User: Which surface of Escherichia coli small ribosomal subunit protein uS15 does this nanobody cover?

Target: MSLSTEATAKIVSEFGRDANDTGSTEVQVALLTAQINHLQGHFAEHKKDHHSRRGLLRMVSQRRKLLDYLKRKDVARYTQLIERLGLRR

Starting nanobody: QVQLVESGGALVQPGGSLRLSCAASGFTDEKTGMRWYRQAPGKEREWVATITSKGIIEAYEDSVKGRFTISRDDARNTVYLQMNSLKPEDTAVYYCAKDLNPSVFRIPIYSWGQGTQVTVSS

Computed backbone of the complex, before any changes:
Amino acid sequence: MSLSTEATAKIVSEFGRDANDTGSTEVQVALLTAQINHLQGHFAEHKKDHHSRRGLLRMVSQRRKLLDYLKRKDVARYTQLIERLGLRR
Amino acid sequence: QVQLVESGGALVQPGGSLRLSCAASGFTDEKTGMRWYRQAPGKEREWVATITSKGIIEAYEDSVKGRFTISRDDARNTVYLQMNSLKPEDTAVYYCAKDLNPSVFRIPIYSWGQGTQVTVSS
């Protein structure tokens, strides 16, 4: 299940350097976080959807890879991002 | 200068519910993320919940997840914390905080309210 065009645009505007910054690590992590949260709510109500569960797990793994990359590249950006998204411990 | 005023704190019984409000006023150029924190006596202030500036992402500390809900009403410049299934360990002064920095690529700078007391006791 994907985010609406409006939700995607709001995330890009908030986490990107400008409205067209769709490729930054911060935007990619924020998009994944919104998608993960949406699907986690879905699974609390629909526990038997195993196909979508595999998609959720892939997104969680991808977000971890992006966060690990960002942490290696720039610890300050990593810390600021996880704080703003509520992803720290 | 942005000012934040929390309200809604009260004495409630365990299992009860309470809705806190945080009204923002003053000069601001754009909406930014809003957060709730709490501080129990003798403890450090701890993060409770976050809502992003566009309202698309909400996040919660593990001990309140499923019980607390953060929301925002941009027309009223107000953020809410709906607290359900309250426990004695939720007793604290609750503060809202506004991230004054519009760019997520910069260090957050928070403006804080004065707090509202929540007491959960039989």

Reply: It covers several helices and their adjoining loops. The nanobody's second binding loop, CDR2, lies against the target's Lys10, Glu14 and Phe15 and reaches a largely nonpolar patch around Ala30 and Leu85. Its third loop, CDR3, gathers around the target's Arg84 and extends to Arg17 and Glu26, while binder Arg35 and Tyr110 meet target Glu83.

All structures and outcomes here are inferred by computation, not observed in experiments. Numbering runs sequentially along each chain and follows no antibody scheme. Each design is made from, and compared with, the best so far, called the incumbent.

User: What happens on mutating the binder's arginine 106 to leucine?

Reply: The design ranks worse. In CDR3, Arg106 makes a backbone hydrogen bond to the target's Arg84, whereas the leucine variant cannot be placed reliably on the target. Leucine could in principle make the same backbone bond, so that contact alone does not explain the result.

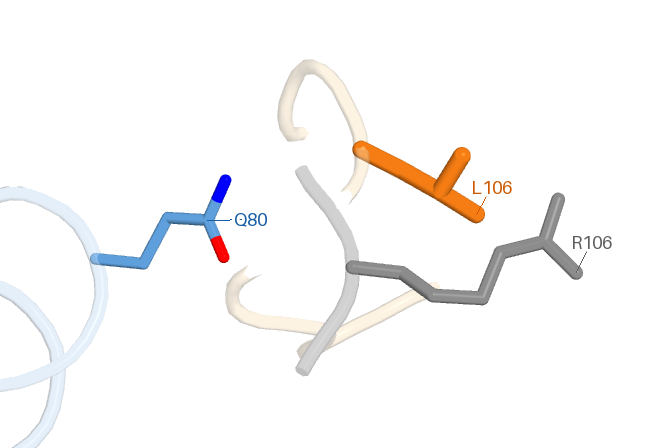
Arginine 106 to leucine near target Gln80, with the variant overlaid on the earlier pose; the old side chain is gray, the new one orange and target residues blue. These views use one predicted model apiece and draw its polar contacts as dashes; some don't hold up in repeat predictions, and the text doesn't count them.

User: How about threonine 52 to lysine, in CDR2?

Reply: Predicted affinity is lower. Thr52 rests against the target's Phe15, and with lysine there is no dependable model of the complex. A long, charged side chain may be a poor substitute for a compact one beside that ring.

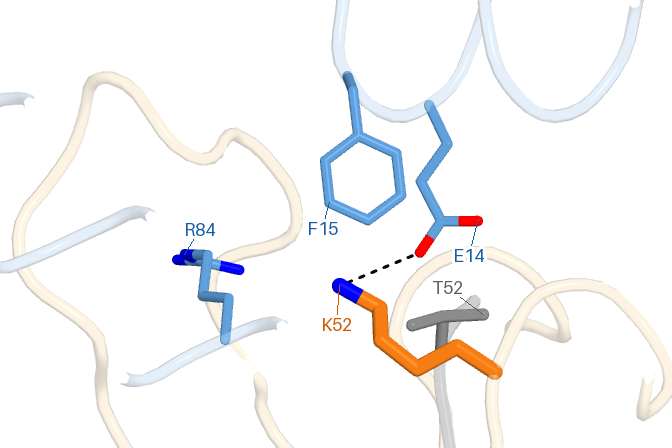
Threonine 52 to lysine, with target Glu14, Phe15 and Arg84.

User: And its neighbour, serine 53 to asparagine?

Reply: This design is inferior by the score. Ser53 hydrogen-bonds to the target's Glu14 through both backbone and side chain. How the asparagine variant sits is uncertain, so it is only a guess that its short, polar amide fits badly against the glutamate.

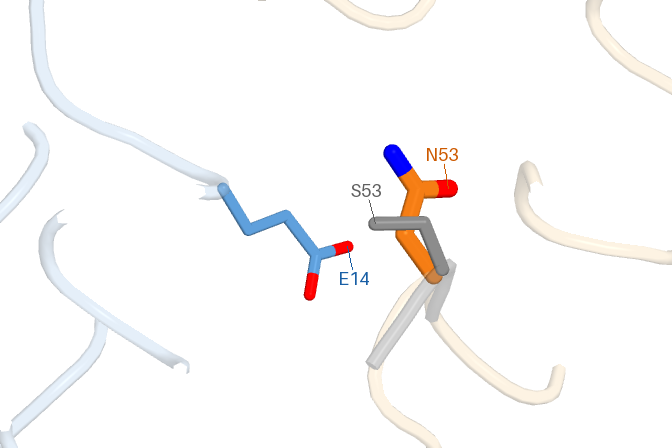
Serine 53 to asparagine, beside target Glu14.

User: What does arginine 106 to glutamine do?

Reply: The modelled interaction gets weaker. The starting design's backbone bond from this position to target Arg84 cannot be confirmed, because no trustworthy arrangement emerges. Neither greasy leucine nor polar glutamine substitutes for arginine, which suggests that its charge or reach helps organize the loop.

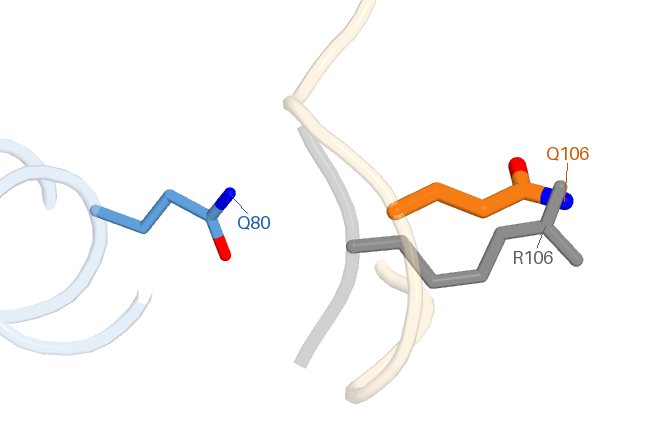
Arginine 106 to glutamine, superimposed on the earlier pose near target Gln80.

User: What about serine 53 to alanine?

Reply: It ranks far better and becomes the incumbent. Ala53 keeps the backbone hydrogen bond to target Glu14 and trades the hydroxyl's bond for packing against that residue. Elsewhere, binder Pro108 gains packing on target Glu83 as binder Arg35 loses it. The spot seems to favor a nonpolar contact with Glu14 over a short polar group, which is costly to strip of water.

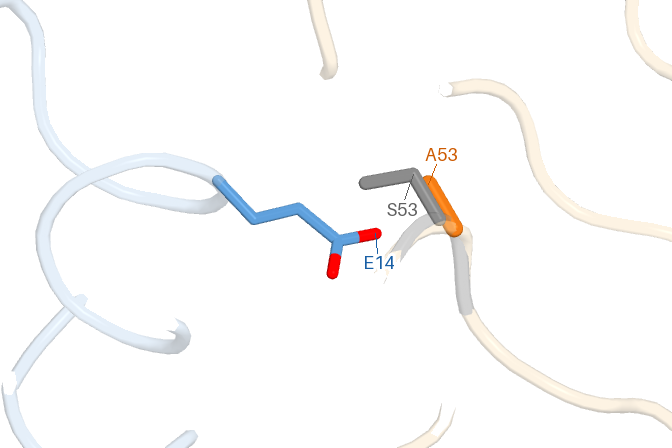
Serine 53 to alanine, beside target Glu14.

User: With Ala53 in place, how does lysine 54 to serine fare?

Reply: Predicted affinity is higher, and the new incumbent carries both Ala53 and Ser54. In CDR2, Lys54 lies against the target's Lys10 and Glu14, with a backbone hydrogen bond to the latter. Serine keeps that bond and the Lys10 contact, and replaces the packing on Glu14 with a side-chain hydrogen bond. Removing a positive charge next to Lys10 may also help.

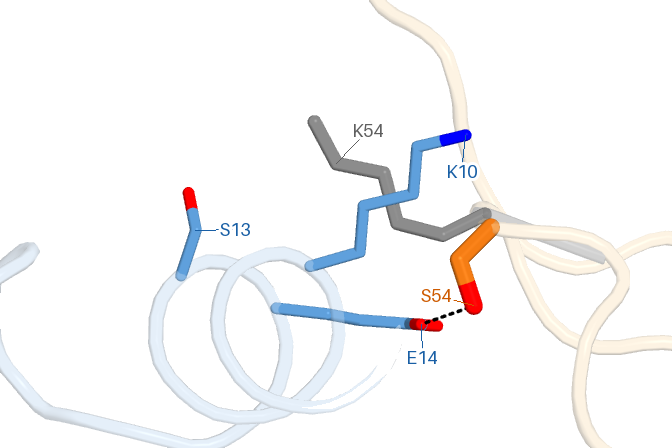
Lysine 54 to serine, with target Lys10, Ser13 and Glu14.

User: What follows from alanine 53 to arginine?

Reply: The design ranks about the same, so alanine stays. Arg53 preserves the packing and backbone bond with target Glu14 and adds a hydrogen bond to the backbone of target Ser13, without evident benefit. There is apparently room for a long residue here. Arginine's hydrocarbon stem may supply what alanine's methyl group does, unlike serine or asparagine.

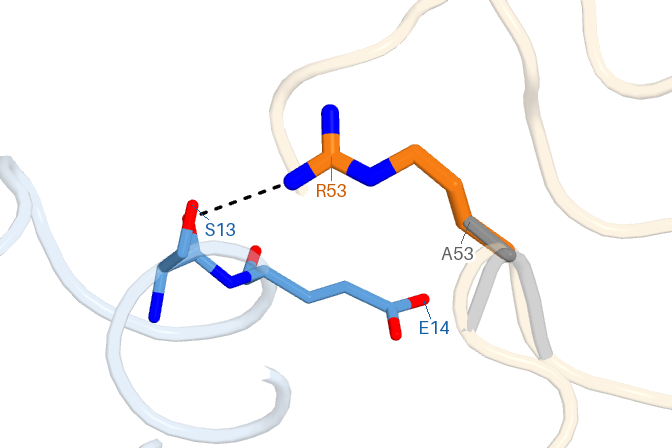
Alanine 53 to arginine, with target Ser13 and Glu14.

User: In CDR3, what about serine 103 to glutamine?

Reply: By the score, it is inferior to the incumbent. Both residues merely graze the target's Arg84, so local contacts offer little explanation. Binder Thr52 does lose its contact with target Phe15, which could reflect a shift in how the nanobody sits.

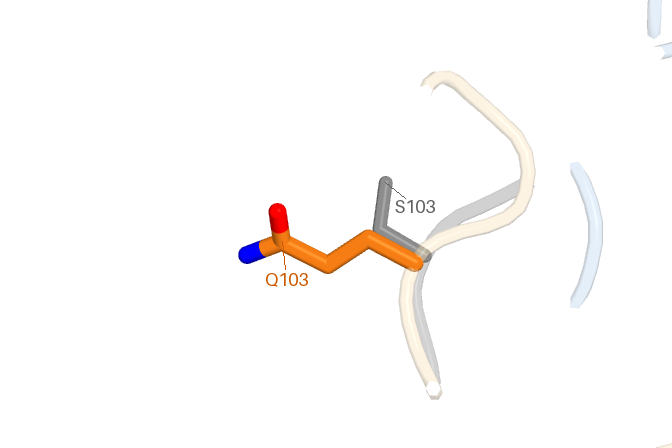
Serine 103 to glutamine, with no target residue near enough to draw.

User: And phenylalanine 105 to lysine?

Reply: That mutation weakens the modelled interaction. The CDR3 phenylalanine lies against the target's Gly16, Arg17 and Glu26. Lysine still touches Arg17 and forms a salt bridge with Glu26, but brings its positive charge close to target Arg17 and Arg77. Binder Val104 gains contact with target Glu14, while binder Thr52 leaves Phe15. Repulsion and the loss of the broad ring plausibly outweigh the salt bridge.

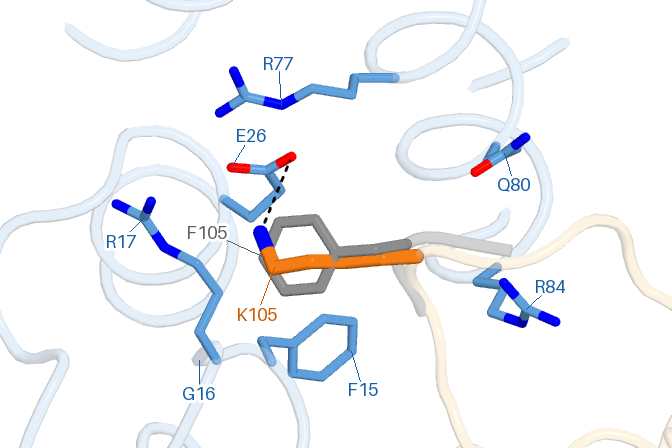
Phenylalanine 105 to lysine, among target residues including Gly16, Arg17, Glu26 and Arg77.

User: How does serine 103 to methionine compare?

Reply: It ranks far worse. Where serine only brushes target Arg84, Met103 makes a backbone hydrogen bond to it, as does binder Asn101. However, binder Pro108 comes away from Arg84, and binder Arg35 sits near the like charge of target Arg88. The new bonds may belong to a less favorable loop arrangement.

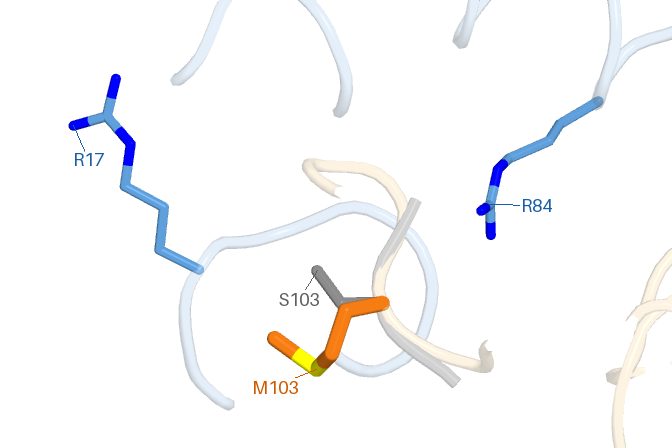
Serine 103 to methionine, with target Arg17 and Arg84.

User: Back in CDR2, what does serine 54 to arginine give?

Reply: It gives lower predicted affinity. Arginine retains the backbone bond to target Glu14, lies against Lys10 and Glu14, and hydrogen-bonds to Ser13, but serine's side-chain bond to Glu14 is gone. Both lysine and arginine trail serine here, consistent with a long positive residue being unwelcome beside the target's Lys10.

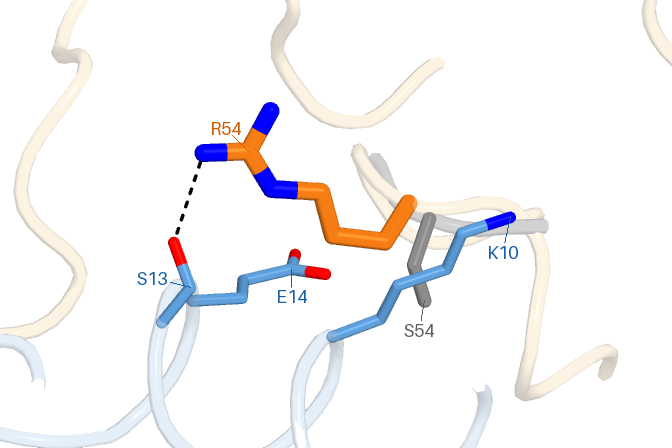
Serine 54 to arginine, with target Lys10, Ser13 and Glu14.

User: What about proline 108 to tyrosine, in CDR3?

Reply: The design is inferior by the score. Proline rests on target Arg84, and tyrosine spreads across Gln80 and Glu83 as well. Binder Asn101 gains a backbone bond to Arg84, and binder Val104 reaches target Glu26 and Gln80. In exchange, binder Val104 and Arg106 lose their backbone bonds to Arg84, and binder Arg35 loses its bond to the Glu83 backbone. The wider contact appears to come at the expense of the existing network.

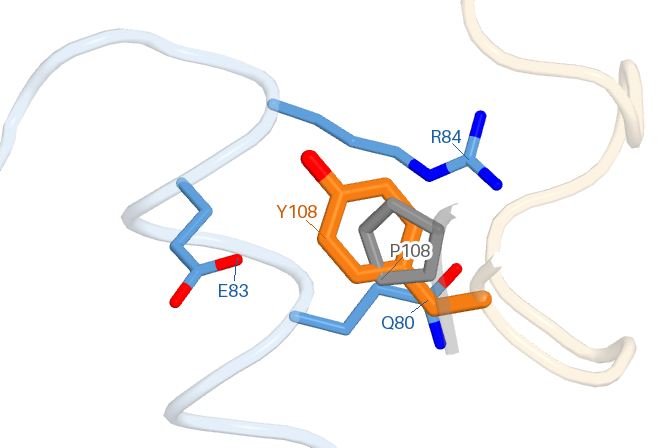
Proline 108 to tyrosine, with target Gln80, Glu83 and Arg84.

User: What is the effect of valine 104 to proline?

Reply: The modelled interaction becomes weaker. Val104 touches both Phe15 and Arg84 on the target and makes a backbone hydrogen bond to Arg84. Proline keeps only the Phe15 contact. Binder Asn101 and Pro102 now make backbone bonds to Arg84, and binder Phe105 meets target Arg77, suggesting that proline's rigid ring reshapes CDR3.

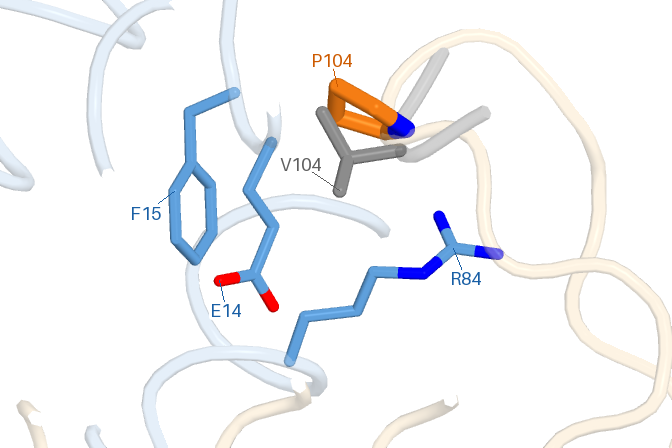
Valine 104 to proline, with target Glu14, Phe15 and Arg84.

User: And proline 108 to leucine?

Reply: Predicted affinity is much lower. Leucine keeps the contact with target Arg84, adding packing on Glu83 and a backbone bond to Gln80. Binder Asn101 also bonds to Arg84, and binder Val104 touches target Glu26. Yet Arg84 loses its salt bridge with binder Asp99 and its backbone bond with Val104. Since tyrosine also disturbs this region, proline probably holds the loop in a shape that suits Arg84.

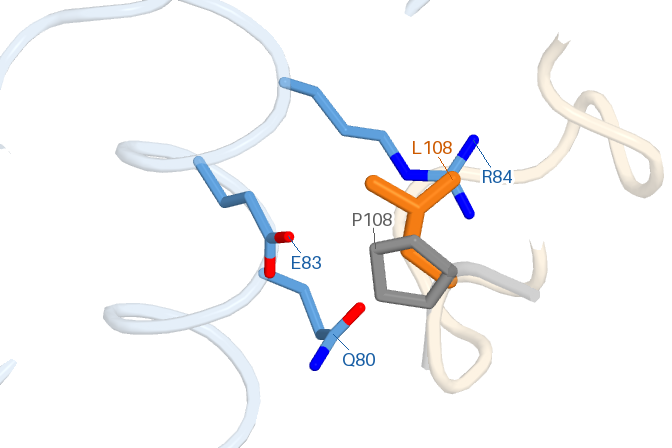
Proline 108 to leucine, with target Gln80, Glu83 and Arg84.

User: Where does valine 104 to histidine rank?

Reply: It ranks far worse than the incumbent. Histidine retains valine's contacts with target Phe15 and Arg84, adds a hydrogen bond to the Phe15 backbone and presses against Glu26. These contacts do not account for the drop. One possibility is that burying a larger, polar ring costs more than it returns.

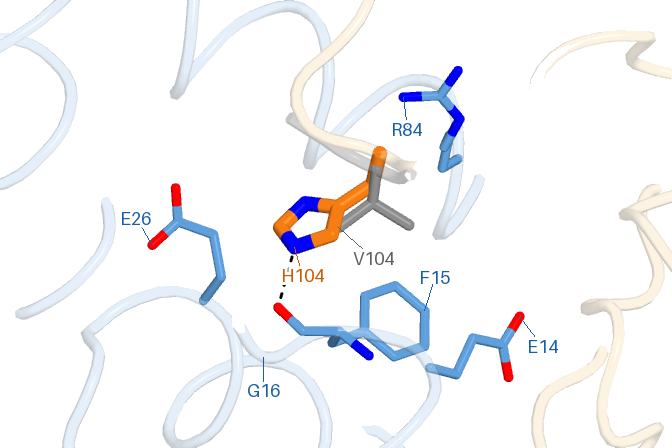
Valine 104 to histidine, with target Glu14, Phe15, Gly16, Glu26 and Arg84.

User: How about isoleucine 107 to serine?

Reply: The result is a weaker modelled interaction. Ile107 makes only glancing contact with the target's Gln80 and Arg84, whereas serine hydrogen-bonds to Gln80. That gain does not explain the outcome; isoleucine's branched, nonpolar side chain may be supporting CDR3 itself.

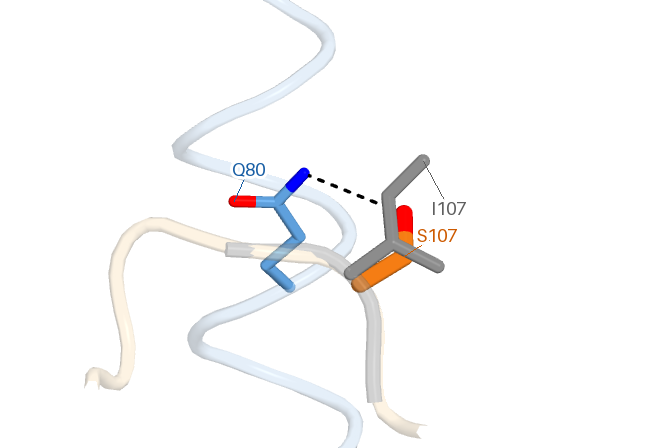
Isoleucine 107 to serine, beside target Gln80.

User: What happens with tyrosine 110 to lysine?

Reply: This design is far inferior by the score. Tyr110, late in CDR3, hydrogen-bonds to target Glu83, while lysine finds no lasting partner despite its complementary charge. Binder Asp99 also loses its salt bridge to target Arg84, and binder Val104 loses both its Phe15 contact and its backbone bond to Arg84. The tyrosine may therefore brace the loop as well as reach Glu83.

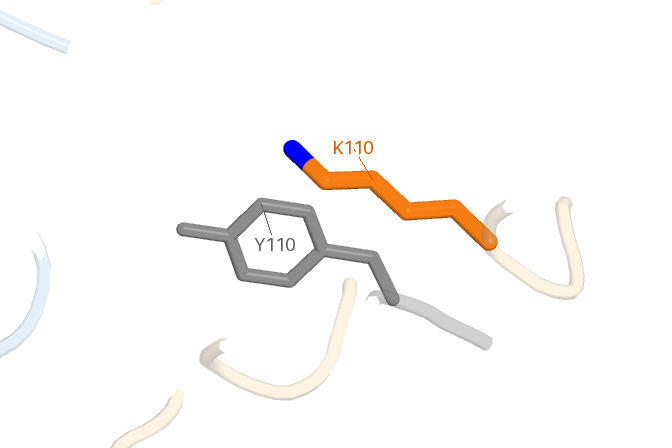
Tyrosine 110 to lysine, with the old binder overlaid on the new pose and no target residue close enough to draw.

User: And serine 103 to histidine?

Reply: Predicted affinity is lower. Histidine, like serine, scarcely meets target Arg84, so the contacts leave the reason open. With glutamine and methionine also behind serine, the loop may need a small residue here.

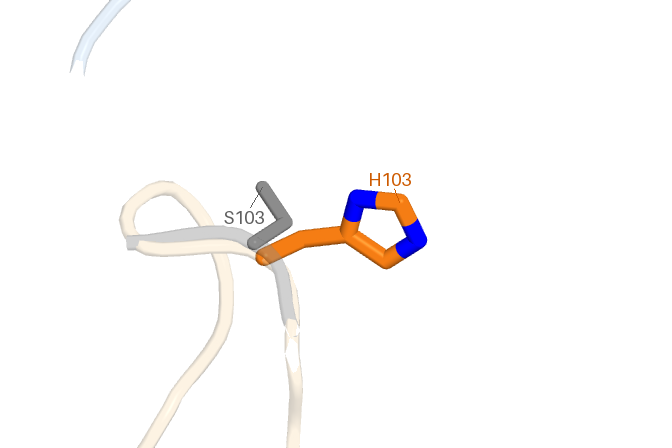
Serine 103 to histidine, with no target residue within drawing range.

User: Which design is best overall?

Reply: It is the incumbent carrying serine 53 to alanine and lysine 54 to serine. It ranks far better than the start, and its interface is predicted with moderate confidence.

Its sequence is: QVQLVESGGALVQPGGSLRLSCAASGFTDEKTGMRWYRQAPGKEREWVATITASGIIEAYEDSVKGRFTISRDDARNTVYLQMNSLKPEDTAVYYCAKDLNPSVFRIPIYSWGQGTQVTVSS

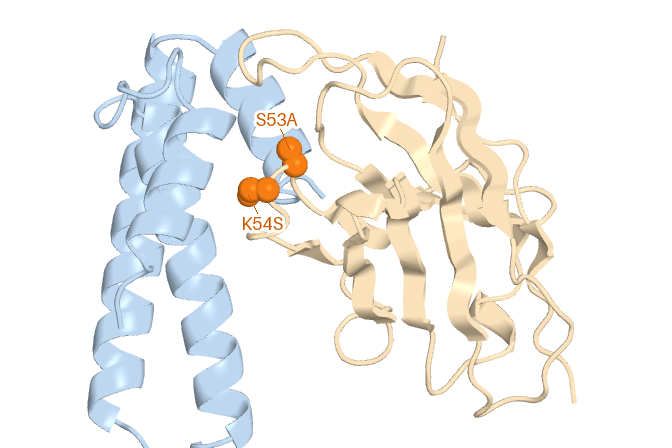
The whole final complex, with the target pale blue, the binder pale orange and the changed side chains, Ala53 and Ser54, as orange spheres.

User: What does this target want from a binder?

Reply: Around target Glu14, the predictions favor a side chain that can pack at binder position 53, either alanine or arginine, and a small hydrogen-bonding serine at 54. They disfavor short polar residues at 53, long positive ones at 54, and lysine in place of Thr52. Binder Ile56 and Ile57 supply nonpolar packing nearby, though no mutation tests them.

Around target Glu83 and Arg84, the predictions favor keeping the binder's network intact: salt bridges from Arg35 and Asp99, compact nonpolar Val104, rigid Pro108 and hydrogen-bonding Tyr110. Aromatic Phe105 is preferred to a positive charge near target Arg17 and Arg77. Small Ser103, long charged Arg106 and branched Ile107 are also favored, perhaps for the loop shape they support. The mutations to avoid are those that disturb this arrangement, even when they add a hydrogen bond or salt bridge of their own.